The binder covered a surface of short strands and adjoining loops, rich in serine, glycine and proline, on a ToxB-like N-terminal ascomycota domain-containing protein from the Colletotrichum orchidearum species complex. The binder was an antibody Fv. All structures and binding effects described here were predicted, and none was measured.

Target sequence: MARLSHLVFALCAALAQVAPASALQACSVKISSSSGAGGGTCVTGSTSGSIQVPGGPSVAYVVADPCEFTITNGPFDGITGTATKVDKC

Starting design: VH: QVQLQHSGGGLEQPGGSLRISCAASGFTFSKHAMSWVRQAPGKGLQWVSTISDGGSKTHYADSVRGRFTVSRDTSKNMVYLQMNSLRVEDTALYYCVKQDGFDHFWGQGTLVTVSS VL: DIQMTQSPATLSVSPGETVTLSCRASQSILNVLAWYRHKAGQAPMILVSGASARASGAPARFSGSGYGTEFTLTITSLQSEDFAVYYCLQDYDYPWTFGQGTKVEVK

Backbone model:
């Protein structure tokens, strides 16, 4: 599950020693609440950040290349988050 | 200023029960998950339990699952840990922890002693 | 469970020295690692989160680095309040686990 996908990212990161930074995957990050409020951003490569849900929590996350999304300061009721592959930010 | 005020610690016998509490102020309580972390005498830090911002999701360390219950009351800005079937190894200083992004803010702790 | 291993267990140093503490995870935790300073009689103080982001209120002499399984905390110019126990924490996956601690003590 999430651990297996993180192992894949760790292996890819080790192999990426020879890859330039410009080859990193762009990801559309979206956080939404059950009420429909939310936020989004676009990131490239492995990164971390936070998104303020309007009227709700500030949600911290990690995106591991390519686009594996994890909420790091949860758990939160009624919050979902995704990272989706896109061509560029 | 964030403050986490503990109460309810004390001495219990094995098999007994105790509820410890944490009063939160200085932040919007309903937007944050909260955790309990403990430190037994002479030992390192150990995570105990986490409760979601709305209270519908809970997680427990295996050593306390089924015996401890974490809860919160948003109207009172309180986090609780109900500890049942206490064991000597539950003796520790119990910290309430506010989760805030990657950062965590810790209270000063309350001592729970379990001895016969 | 993800095991966190800290090294060294104890470090004897003089004030003003620069030290590096290590923390290793048994599997990748990405950058989801925090460093804490714990002085006796006080609450643990977060120093670094996200492996490398210095926490609000943490002195500038603390810096962290690492990704995946290997992490370090560097303390430049040790001050008197830095003689304490240091813990790393992964809160990447349940159960959250701490390293066993590194005690930094005066030589």
């Amino acid at each position: 599950m999430a651990r297996l996908s993180h192992l894949v990212f760790a292996l890819c990161a080790a192999l990426a020693q020879v890859a330039p930074a410009s080859a990193l995957q762009a990801c559309s990050v979206k956080i939404s609440s059950s009420s429909g409020a939310g936020g989004g951003t676009c990131v490239t490569g492995s990164t971390s950040g936070s998104i303020q849900v309007p009227g709700g929590p500030s949600v911290a996350y990690v995106v591991a290349d390519p686009c594996e999304f994890t909420i790091t300061n949860g758990p939160f009721d009624g919050i979902t988050g995704t990272a989706t592959k896109v061509d560029k930010c | 200023q964030v403050q986490l005020q503990h109460s309810g610690g004390g001495l219990e016998q094995p098999g007994g029960s105790l509820r410890i509490s944490c009063a939160a102020s200085g932040f919007t309580f309903s937007k944050h998950a909260m955790s309990w972390v403990r430190q037994a005498p002479g030992k390192g830090l150990q995570w105990v339990s986490t409760i979601s911002d709305g209270g519908s999701k809970t997680h427990y360390a295996d050593s306390v699952r089924g015996r401890f219950t974490v809860s919160r009351d948003t109207s009172k800005n309180m986090v609780y840990l109900q500890m049942n079937s206490l064991r000597v190894e539950d003796t520790a200083l119990y910290y309430c922890v506010k989760q805030d992004g990657f950062d965590h803010f810790w209270g000063q702790g309350t001592l729970v002693t379990v001895s016969s | 469970d993800i095991q966190m291993t800290q090294s060294p267990a104890t470090l004897s140093v003089s004030p003003g020295e620069t030290v590096t503490l290590s923390c290793r995870a048994s599997q990748s935790i990405l950058n989801v690692l925090a460093w804490y300073r714990h002085k006796a009689g006080q609450a643990p103080m977060i120093l670094v989160s996200g492996a490398s982001a210095r926490a609000s209120g943490a002195p500038a002499r603390f810096s962290g680095s690492g990704y995946g399984t290997e992490f370090t905390l560097t303390i430049t110019s040790l001050q008197s309040e830095d003689f304490a126990v240091y813990y790393c924490l992964q809160d990447y996956d349940y159960p959250w686990t701490f390293g066993q601690g590194t005690k930094v003590e005066v030589k």

Numbering ran sequentially along each chain and followed no antibody scheme. Binder residues carry the prefix VH or VL; residues without one belong to the target. In the starting model, CDR-H2 lay along Pro75, Phe76 and Asp77, CDR-H1 met Gly56 and Pro57, and CDR-H3 reached Thr72 and Gly74. VL covered Ser46, Val62, Ala64, Thr70 and Thr72. Each candidate was built from and compared with the reference, the best design up to that point.

The first candidate carried VH G54D, at a CDR-H2 glycine that only grazed Asp77. Our model suggested that the replacement hindered recognition of the target. No reliable pose emerged, possibly because a carboxylate was unwelcome beside Asp77 or because the loop needed glycine's backbone freedom.

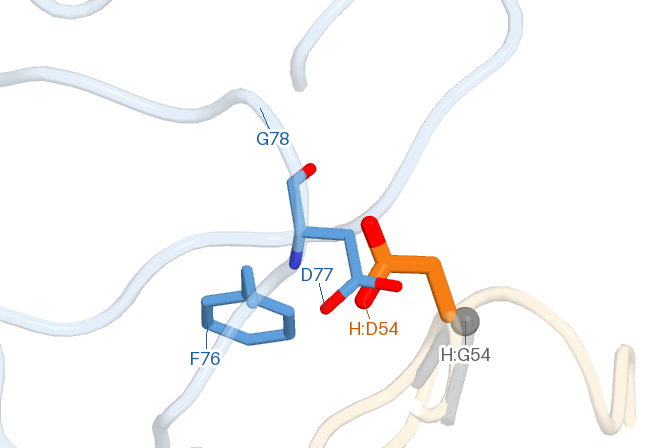
VH G54D laid onto the reference pose near Phe76, Asp77 and Gly78, with the old side chain in gray, the new in orange and target residues in blue. In every panel, a dashed line is a polar contact in that particular model; some don't hold up in repeat predictions, and the text doesn't count them.

VH G54S placed a small, neutral side chain at the same glycine beside Asp77. Modeling suggested that the binder lost affinity. Its placement was again uncertain, and since serine is uncharged, repulsion alone was an unlikely explanation for this position.

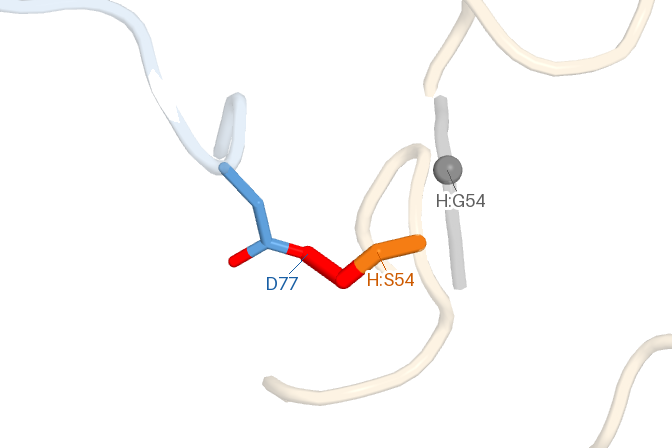
VH G54S beside Asp77.

VL D91E lengthened a CDR-L3 aspartate that made marginal contact with Thr72. This candidate was predicted to bind more tightly and became the reference. VL Glu91 had no persistent target contact, and the framework residue VL Tyr67 lost its hydrogen bond to Ser46, so the contacts did not explain the gain.

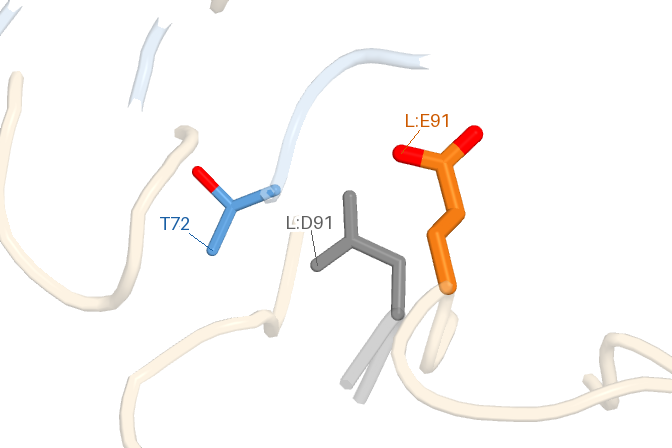
VL D91E near Thr72.

VH D53A shortened a CDR-H2 aspartate that rested against Phe76 and hydrogen-bonded to the Asp77 backbone, close to that residue's negative charge. The prediction classed it as strongly affinity-lowering. The complex could not be modeled reliably, suggesting that the aspartate's interactions outweighed any charge repulsion.

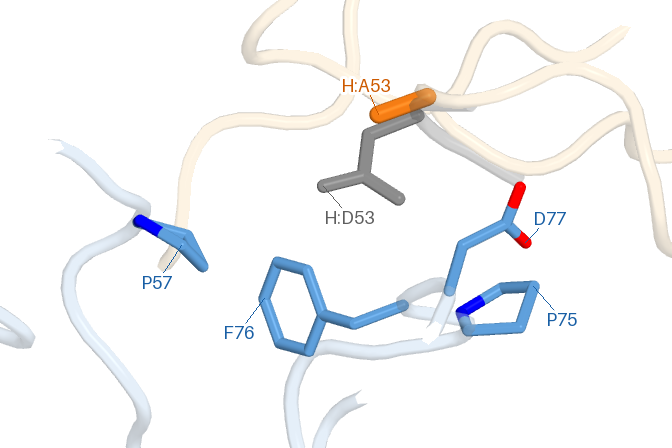
VH D53A laid onto the reference pose near Pro57, Pro75, Phe76 and Asp77.

VH D53Y exchanged the same aspartate, next to Phe76 and Asp77, for an aromatic residue. With tyrosine swapped in, the Fv was expected to be a much weaker binder. No dependable pose was found; a large ring apparently could not stand in for the short carboxylate.

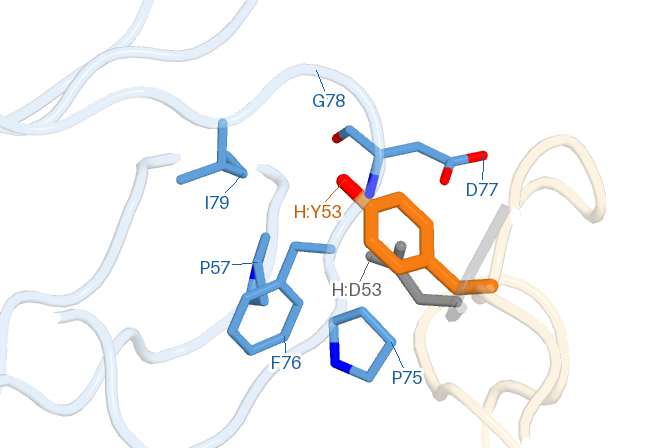
VH D53Y laid onto the reference pose near Pro57 and the stretch from Pro75 to Ile79.

VH S52Y enlarged a CDR-H2 serine that nestled against Pro75 and Phe76 and hydrogen-bonded to Asp77. This variant was a far weaker predicted binder than the reference. Its position on the target was unresolved, and tyrosine was probably too bulky for a site where a small hydroxyl reached the carboxylate.

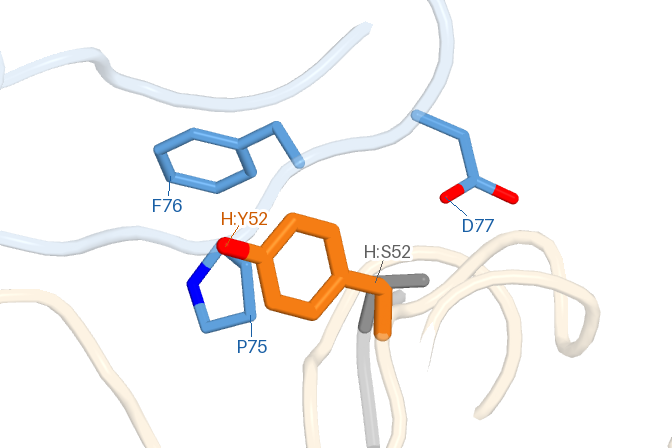
VH S52Y laid onto the reference pose near Pro75, Phe76 and Asp77.

VH G54N introduced an amide at the glycine bordering Asp77. Our model indicated that it severely hindered recognition, and gave no trustworthy pose. Asparagine often tolerates the backbone angles that glycine adopts, so its loss alongside aspartate and serine hinted that there was little room for a side chain.

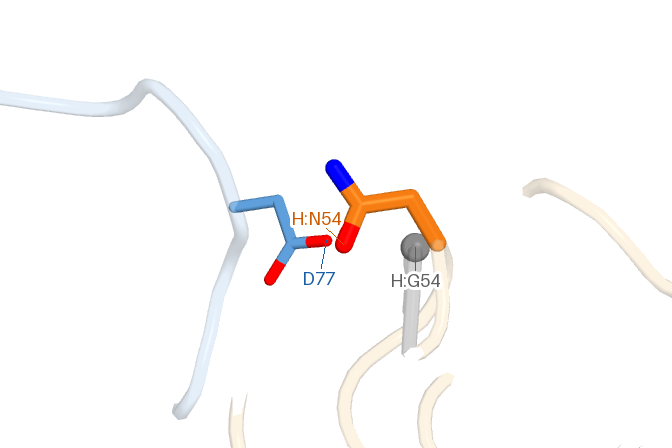
VH G54N laid onto the reference pose beside Asp77.

VH K31V replaced a CDR-H1 lysine that leaned on Gly56. Modeling suggested that the binder retained about the same affinity, and the replacement was not kept. The valine touched Gly56 and Pro57, while VL Asn31 and VL Tyr67 gained contact with Ala64, and VL Val32 with Thr70. The lysine's charge therefore seemed dispensable.

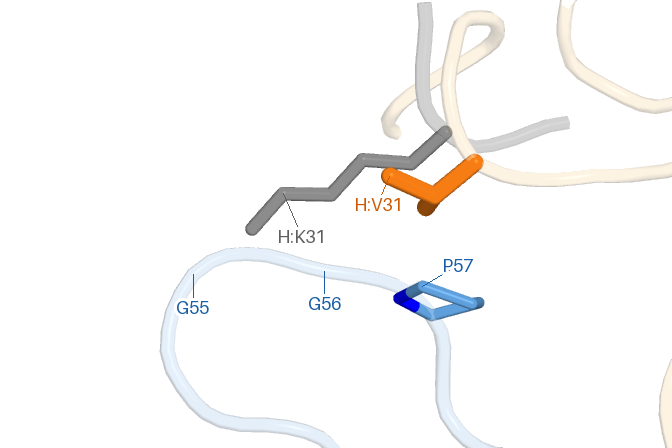
VH K31V near Gly55, Gly56 and Pro57.

VH G55I added a branched side chain to a CDR-H2 glycine whose backbone hydrogen-bonded to Asp77. The candidate was predicted to bind much more loosely. No convincing complex formed in the model, perhaps because isoleucine restricted the turn that presented this backbone to the target.

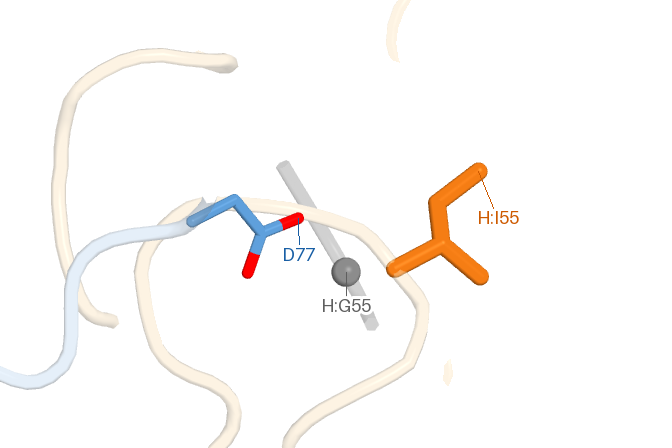
VH G55I laid onto the reference pose beside Asp77.

The next candidate combined VL L30I, at a CDR-L1 leucine lying against Val62, with VL Y94S, at a CDR-L3 tyrosine that brushed Pro75. The pair was computed to be strongly affinity-enhancing, and both replacements entered the reference. The pose shifted, with VL Ile30 settling on Ser46 and Thr47 and VL Ser94 making no lasting contact. VH His32 gained contact with Pro57, VH His59 took over from VH Thr50 at Pro75, and VH Gln99 added a hydrogen bond to the Asn73 backbone. The new seating plausibly accounted for the gain, but neither replacement could be credited alone.

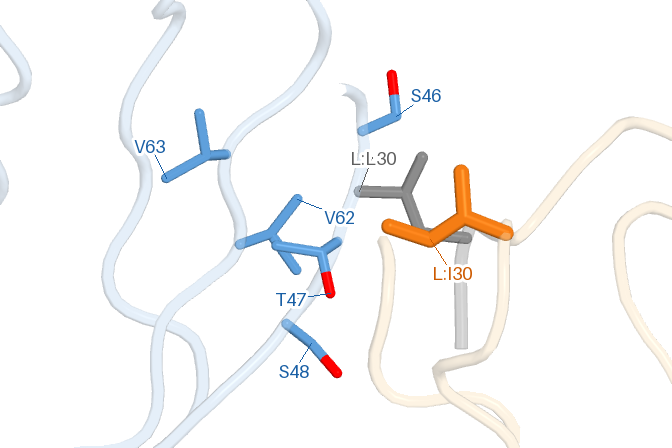
VL L30I near Ser46, Thr47, Ser48, Val62 and Val63, with the old binder laid onto the new pose.

VH D53F was paired with VH F102Y. The aspartate adjoined Phe76 and bonded to the Asp77 backbone, while the CDR-H3 phenylalanine lay across Ser48, Gly49 and Ala60. Swapping in both gave a much weaker predicted binder with no well-defined pose. Earlier results at VH position 53 suggested that losing the aspartate could have sufficed, leaving the effect of the added hydroxyl unknown.

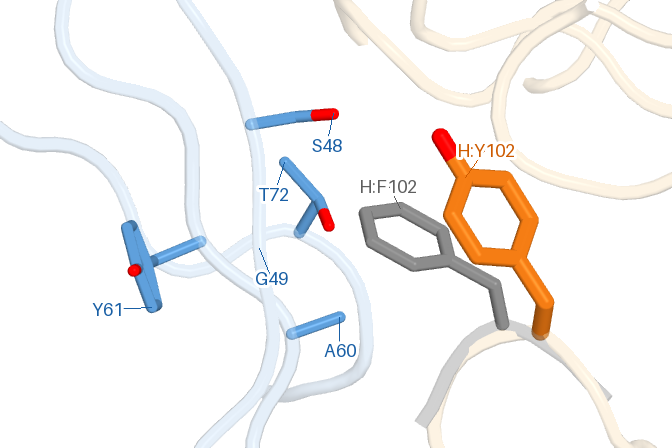
VH F102Y laid onto the reference pose near Ser48, Gly49, Ala60, Tyr61 and Thr72.

VH H32Y and VL I30G together replaced the CDR-H1 histidine on Pro57 and the isoleucine on Ser46 and Thr47. The variant was expected to bind far more weakly than the reference. In a shifted pose, VH Tyr32 met Gly56 and Pro57 and hydrogen-bonded to the Gly56 backbone, but VL Gly30 made no stable contact and VH Gly101 lost its bond to Asn73. Lost isoleucine packing was a plausible cause, though it was not tested separately.

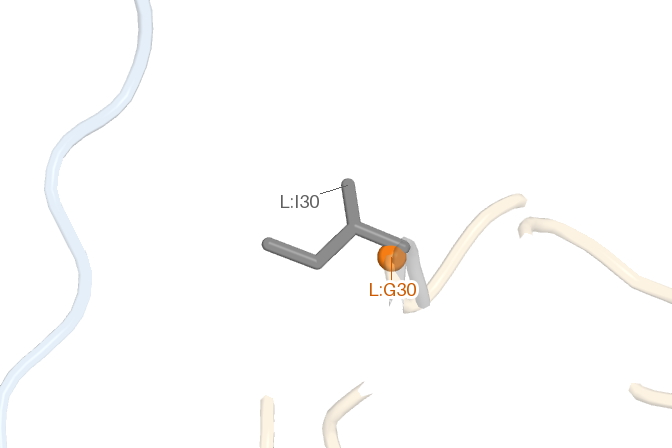
VL I30G, with the old binder laid onto the new pose and no target residue near enough to draw.

VH H32F changed only the histidine resting on Pro57. Our model suggested that it enhanced recognition, and it was carried into the reference. The phenylalanine covered both Gly56 and Pro57, and VL Asn31 gained a hydrogen bond to the Ser48 backbone. A nonpolar ring likely suited the proline and the exposed backbone of its glycine neighbor.

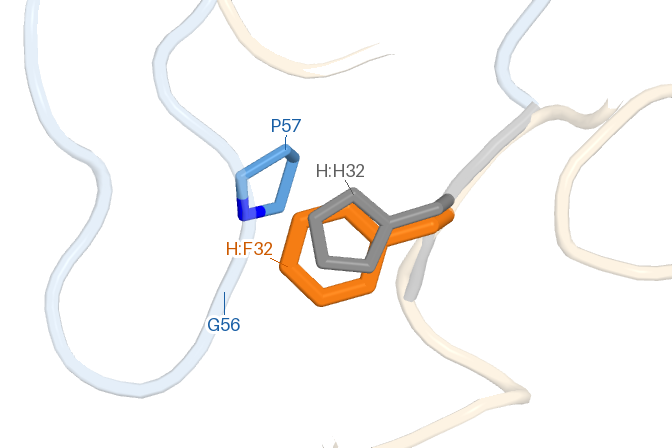
VH H32F near Gly56 and Pro57.

VL N31Y replaced a CDR-L1 asparagine that hydrogen-bonded to Thr47 and Ser48, including the Ser48 backbone. Modeling suggested a loss of affinity. The tyrosine lay against Ser46, Val62, Val63 and Ala64 and bonded to the Thr47 and Val63 backbones, and neighboring VL residues gained contacts too. However, the pose moved, VH Phe32 left Gly56 and Pro57, and VH Asp100 lost its bond to the Ser58 backbone. The gains by VL apparently came at the expense of VH.

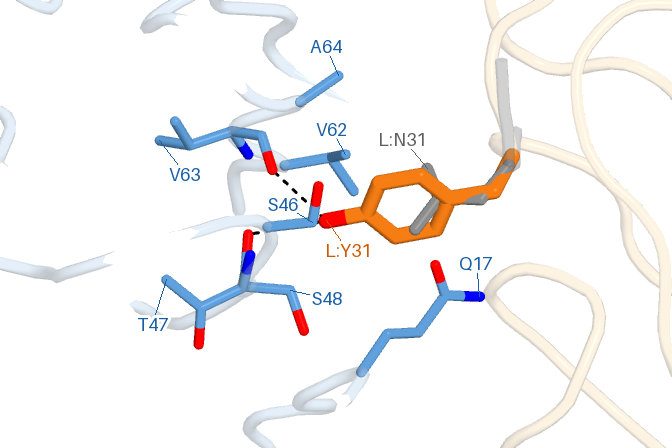
VL N31Y near Ser46 to Ser48 and Val62 to Ala64, with the old binder laid onto the new pose.

VH D53N neutralized the aspartate by Phe76 and Asp77 while preserving its shape. The candidate was predicted to bind much more loosely. Asparagine kept the Phe76 contact and the Asp77 backbone bond, and VH Phe102 and VL Ile30 found additional contacts, but VH Phe32 and VH Asp100 lost their hold on Gly56, Pro57 and Ser58. The local contacts offered no explanation; the carboxylate may have helped organize the binder's own loops.

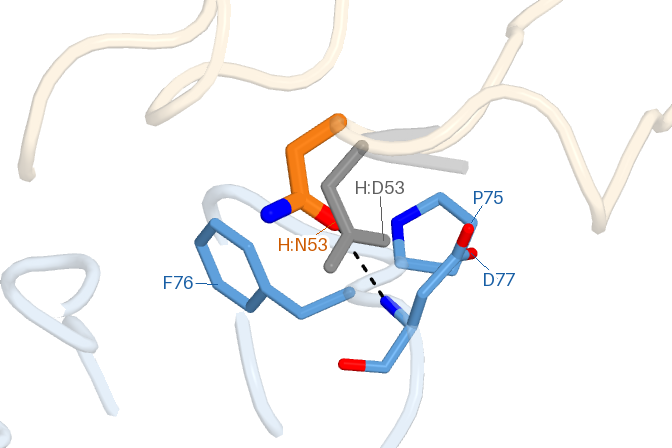
VH D53N near Pro75, Phe76 and Asp77.

VH F32Y, at the ring covering Gly56 and Pro57, was combined with VL N31R, at the asparagine bonded to Thr47 and Ser48. The prediction classed the pair as strongly affinity-lowering. VH Tyr32 had no consistent contact, while VL Arg31 lay along Ser46, Thr47 and Val62 and bonded to the Thr47 backbone. Nearby VL packing grew, but CDR-H3 lost hydrogen bonds to Ser58 and Asn73. This resembled the trade seen with VL N31Y, although either replacement could have been responsible.

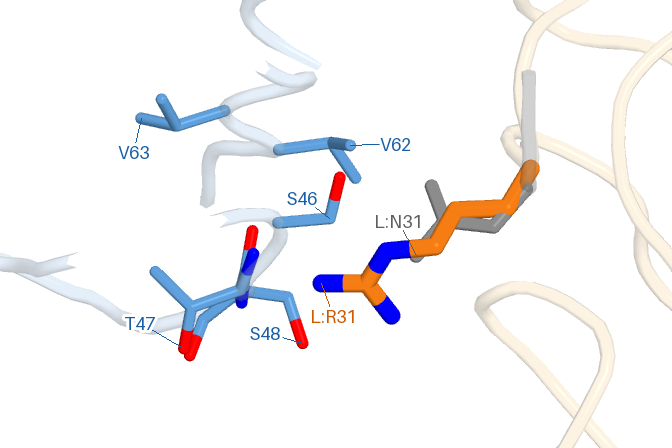
VL N31R near Ser46, Thr47, Ser48, Val62 and Val63, with the old binder laid onto the new pose.

VH K57F replaced a CDR-H2 lysine that ran along Pro75 and hydrogen-bonded to the Phe76 backbone. With phenylalanine swapped in, predicted binding was much weaker. The pose changed, and the ring only skimmed Ser34 and Asp77. It could not supply the lysine's hydrogen bond, and the loss of positive charge near Asp77 may also have mattered.

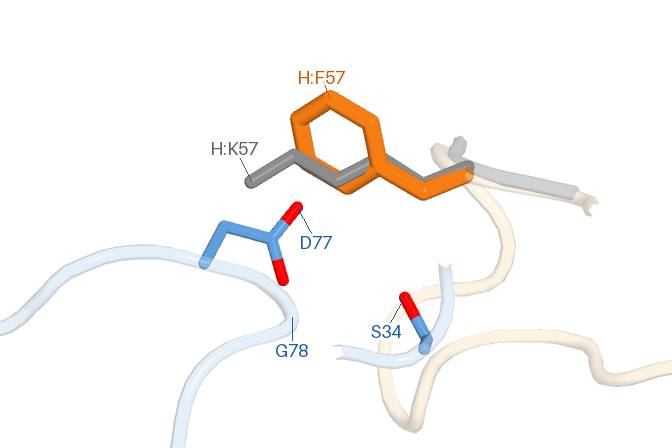
VH K57F near Ser34, Asp77 and Gly78, with the old binder laid onto the new pose.

VL E91G removed the side chain of a glutamate that just reached Thr72. This variant was a far weaker predicted binder than the reference. The glycine made no sustained contact, and the Fv shifted. VH Thr50 and VH Asp53 gained contacts with Pro75, and VL Ile30 with Ala64, but VH His59 left Pro75 and VH Phe32 left Gly56 and Pro57. The glutamate may thus have acted indirectly, by supporting the arrangement of the binding loops.

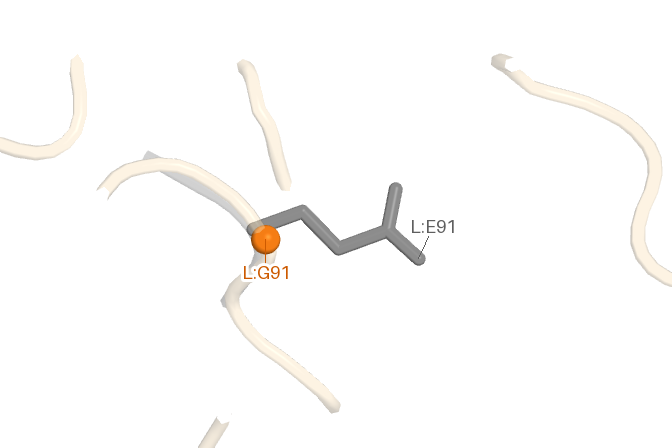
VL E91G, with the old binder laid onto the new pose and no target residue near enough to draw.

The best design overall was the VH H32F candidate, which also carried VL L30I, VL D91E and VL Y94S. It was predicted to bind far better than the starting design, and its interface was modeled with confidence.

Final design: VH: QVQLQHSGGGLEQPGGSLRISCAASGFTFSKFAMSWVRQAPGKGLQWVSTISDGGSKTHYADSVRGRFTVSRDTSKNMVYLQMNSLRVEDTALYYCVKQDGFDHFWGQGTLVTVSS VL: DIQMTQSPATLSVSPGETVTLSCRASQSIINVLAWYRHKAGQAPMILVSGASARASGAPARFSGSGYGTEFTLTITSLQSEDFAVYYCLQEYDSPWTFGQGTKVEVK

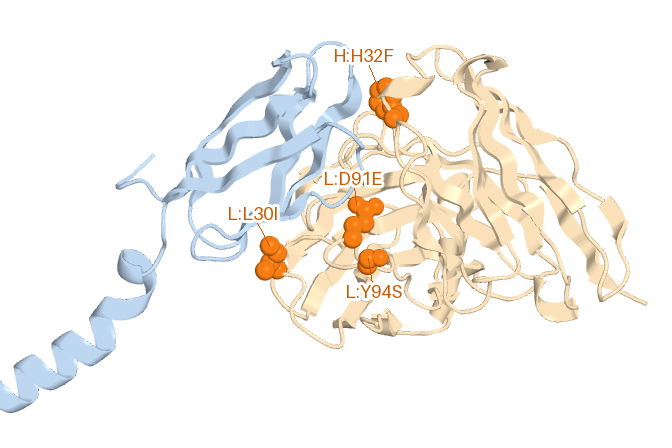
The whole final complex, with the target in pale blue, the binder in pale orange and side chains differing from the start as orange spheres.

The predictions favored a compact, polar CDR-H2 against Pro75, Phe76 and Asp77, with VH Ser52, VH Asp53, VH Gly54, VH Gly55 and VH Lys57 left intact. Bulky replacements in this loop fared poorly, as did every attempt to remove the aspartate, despite its proximity to Asp77. On Gly56 and Pro57 they favored phenylalanine at VH position 32, while VH position 31 accepted lysine or valine. In the final model, CDR-H3 hydrogen-bonded to the backbones of Ser58, Asn73 and Gly74 and laid VH Phe102 over Ser48, Gly49 and Ala60.

Along Ser46 to Ser48, the favored design used the branched, nonpolar VL Ile30 and the small amide of VL Asn31. It also held VL Glu91, preferred to aspartate and glycine despite little direct contact, and VL Ser94, which was tested only together with VL Ile30. The predictions argued against large side chains at VL position 31, and more generally against extra VL contacts that came with a loss of the VH hold on Gly56, Pro57 and Ser58.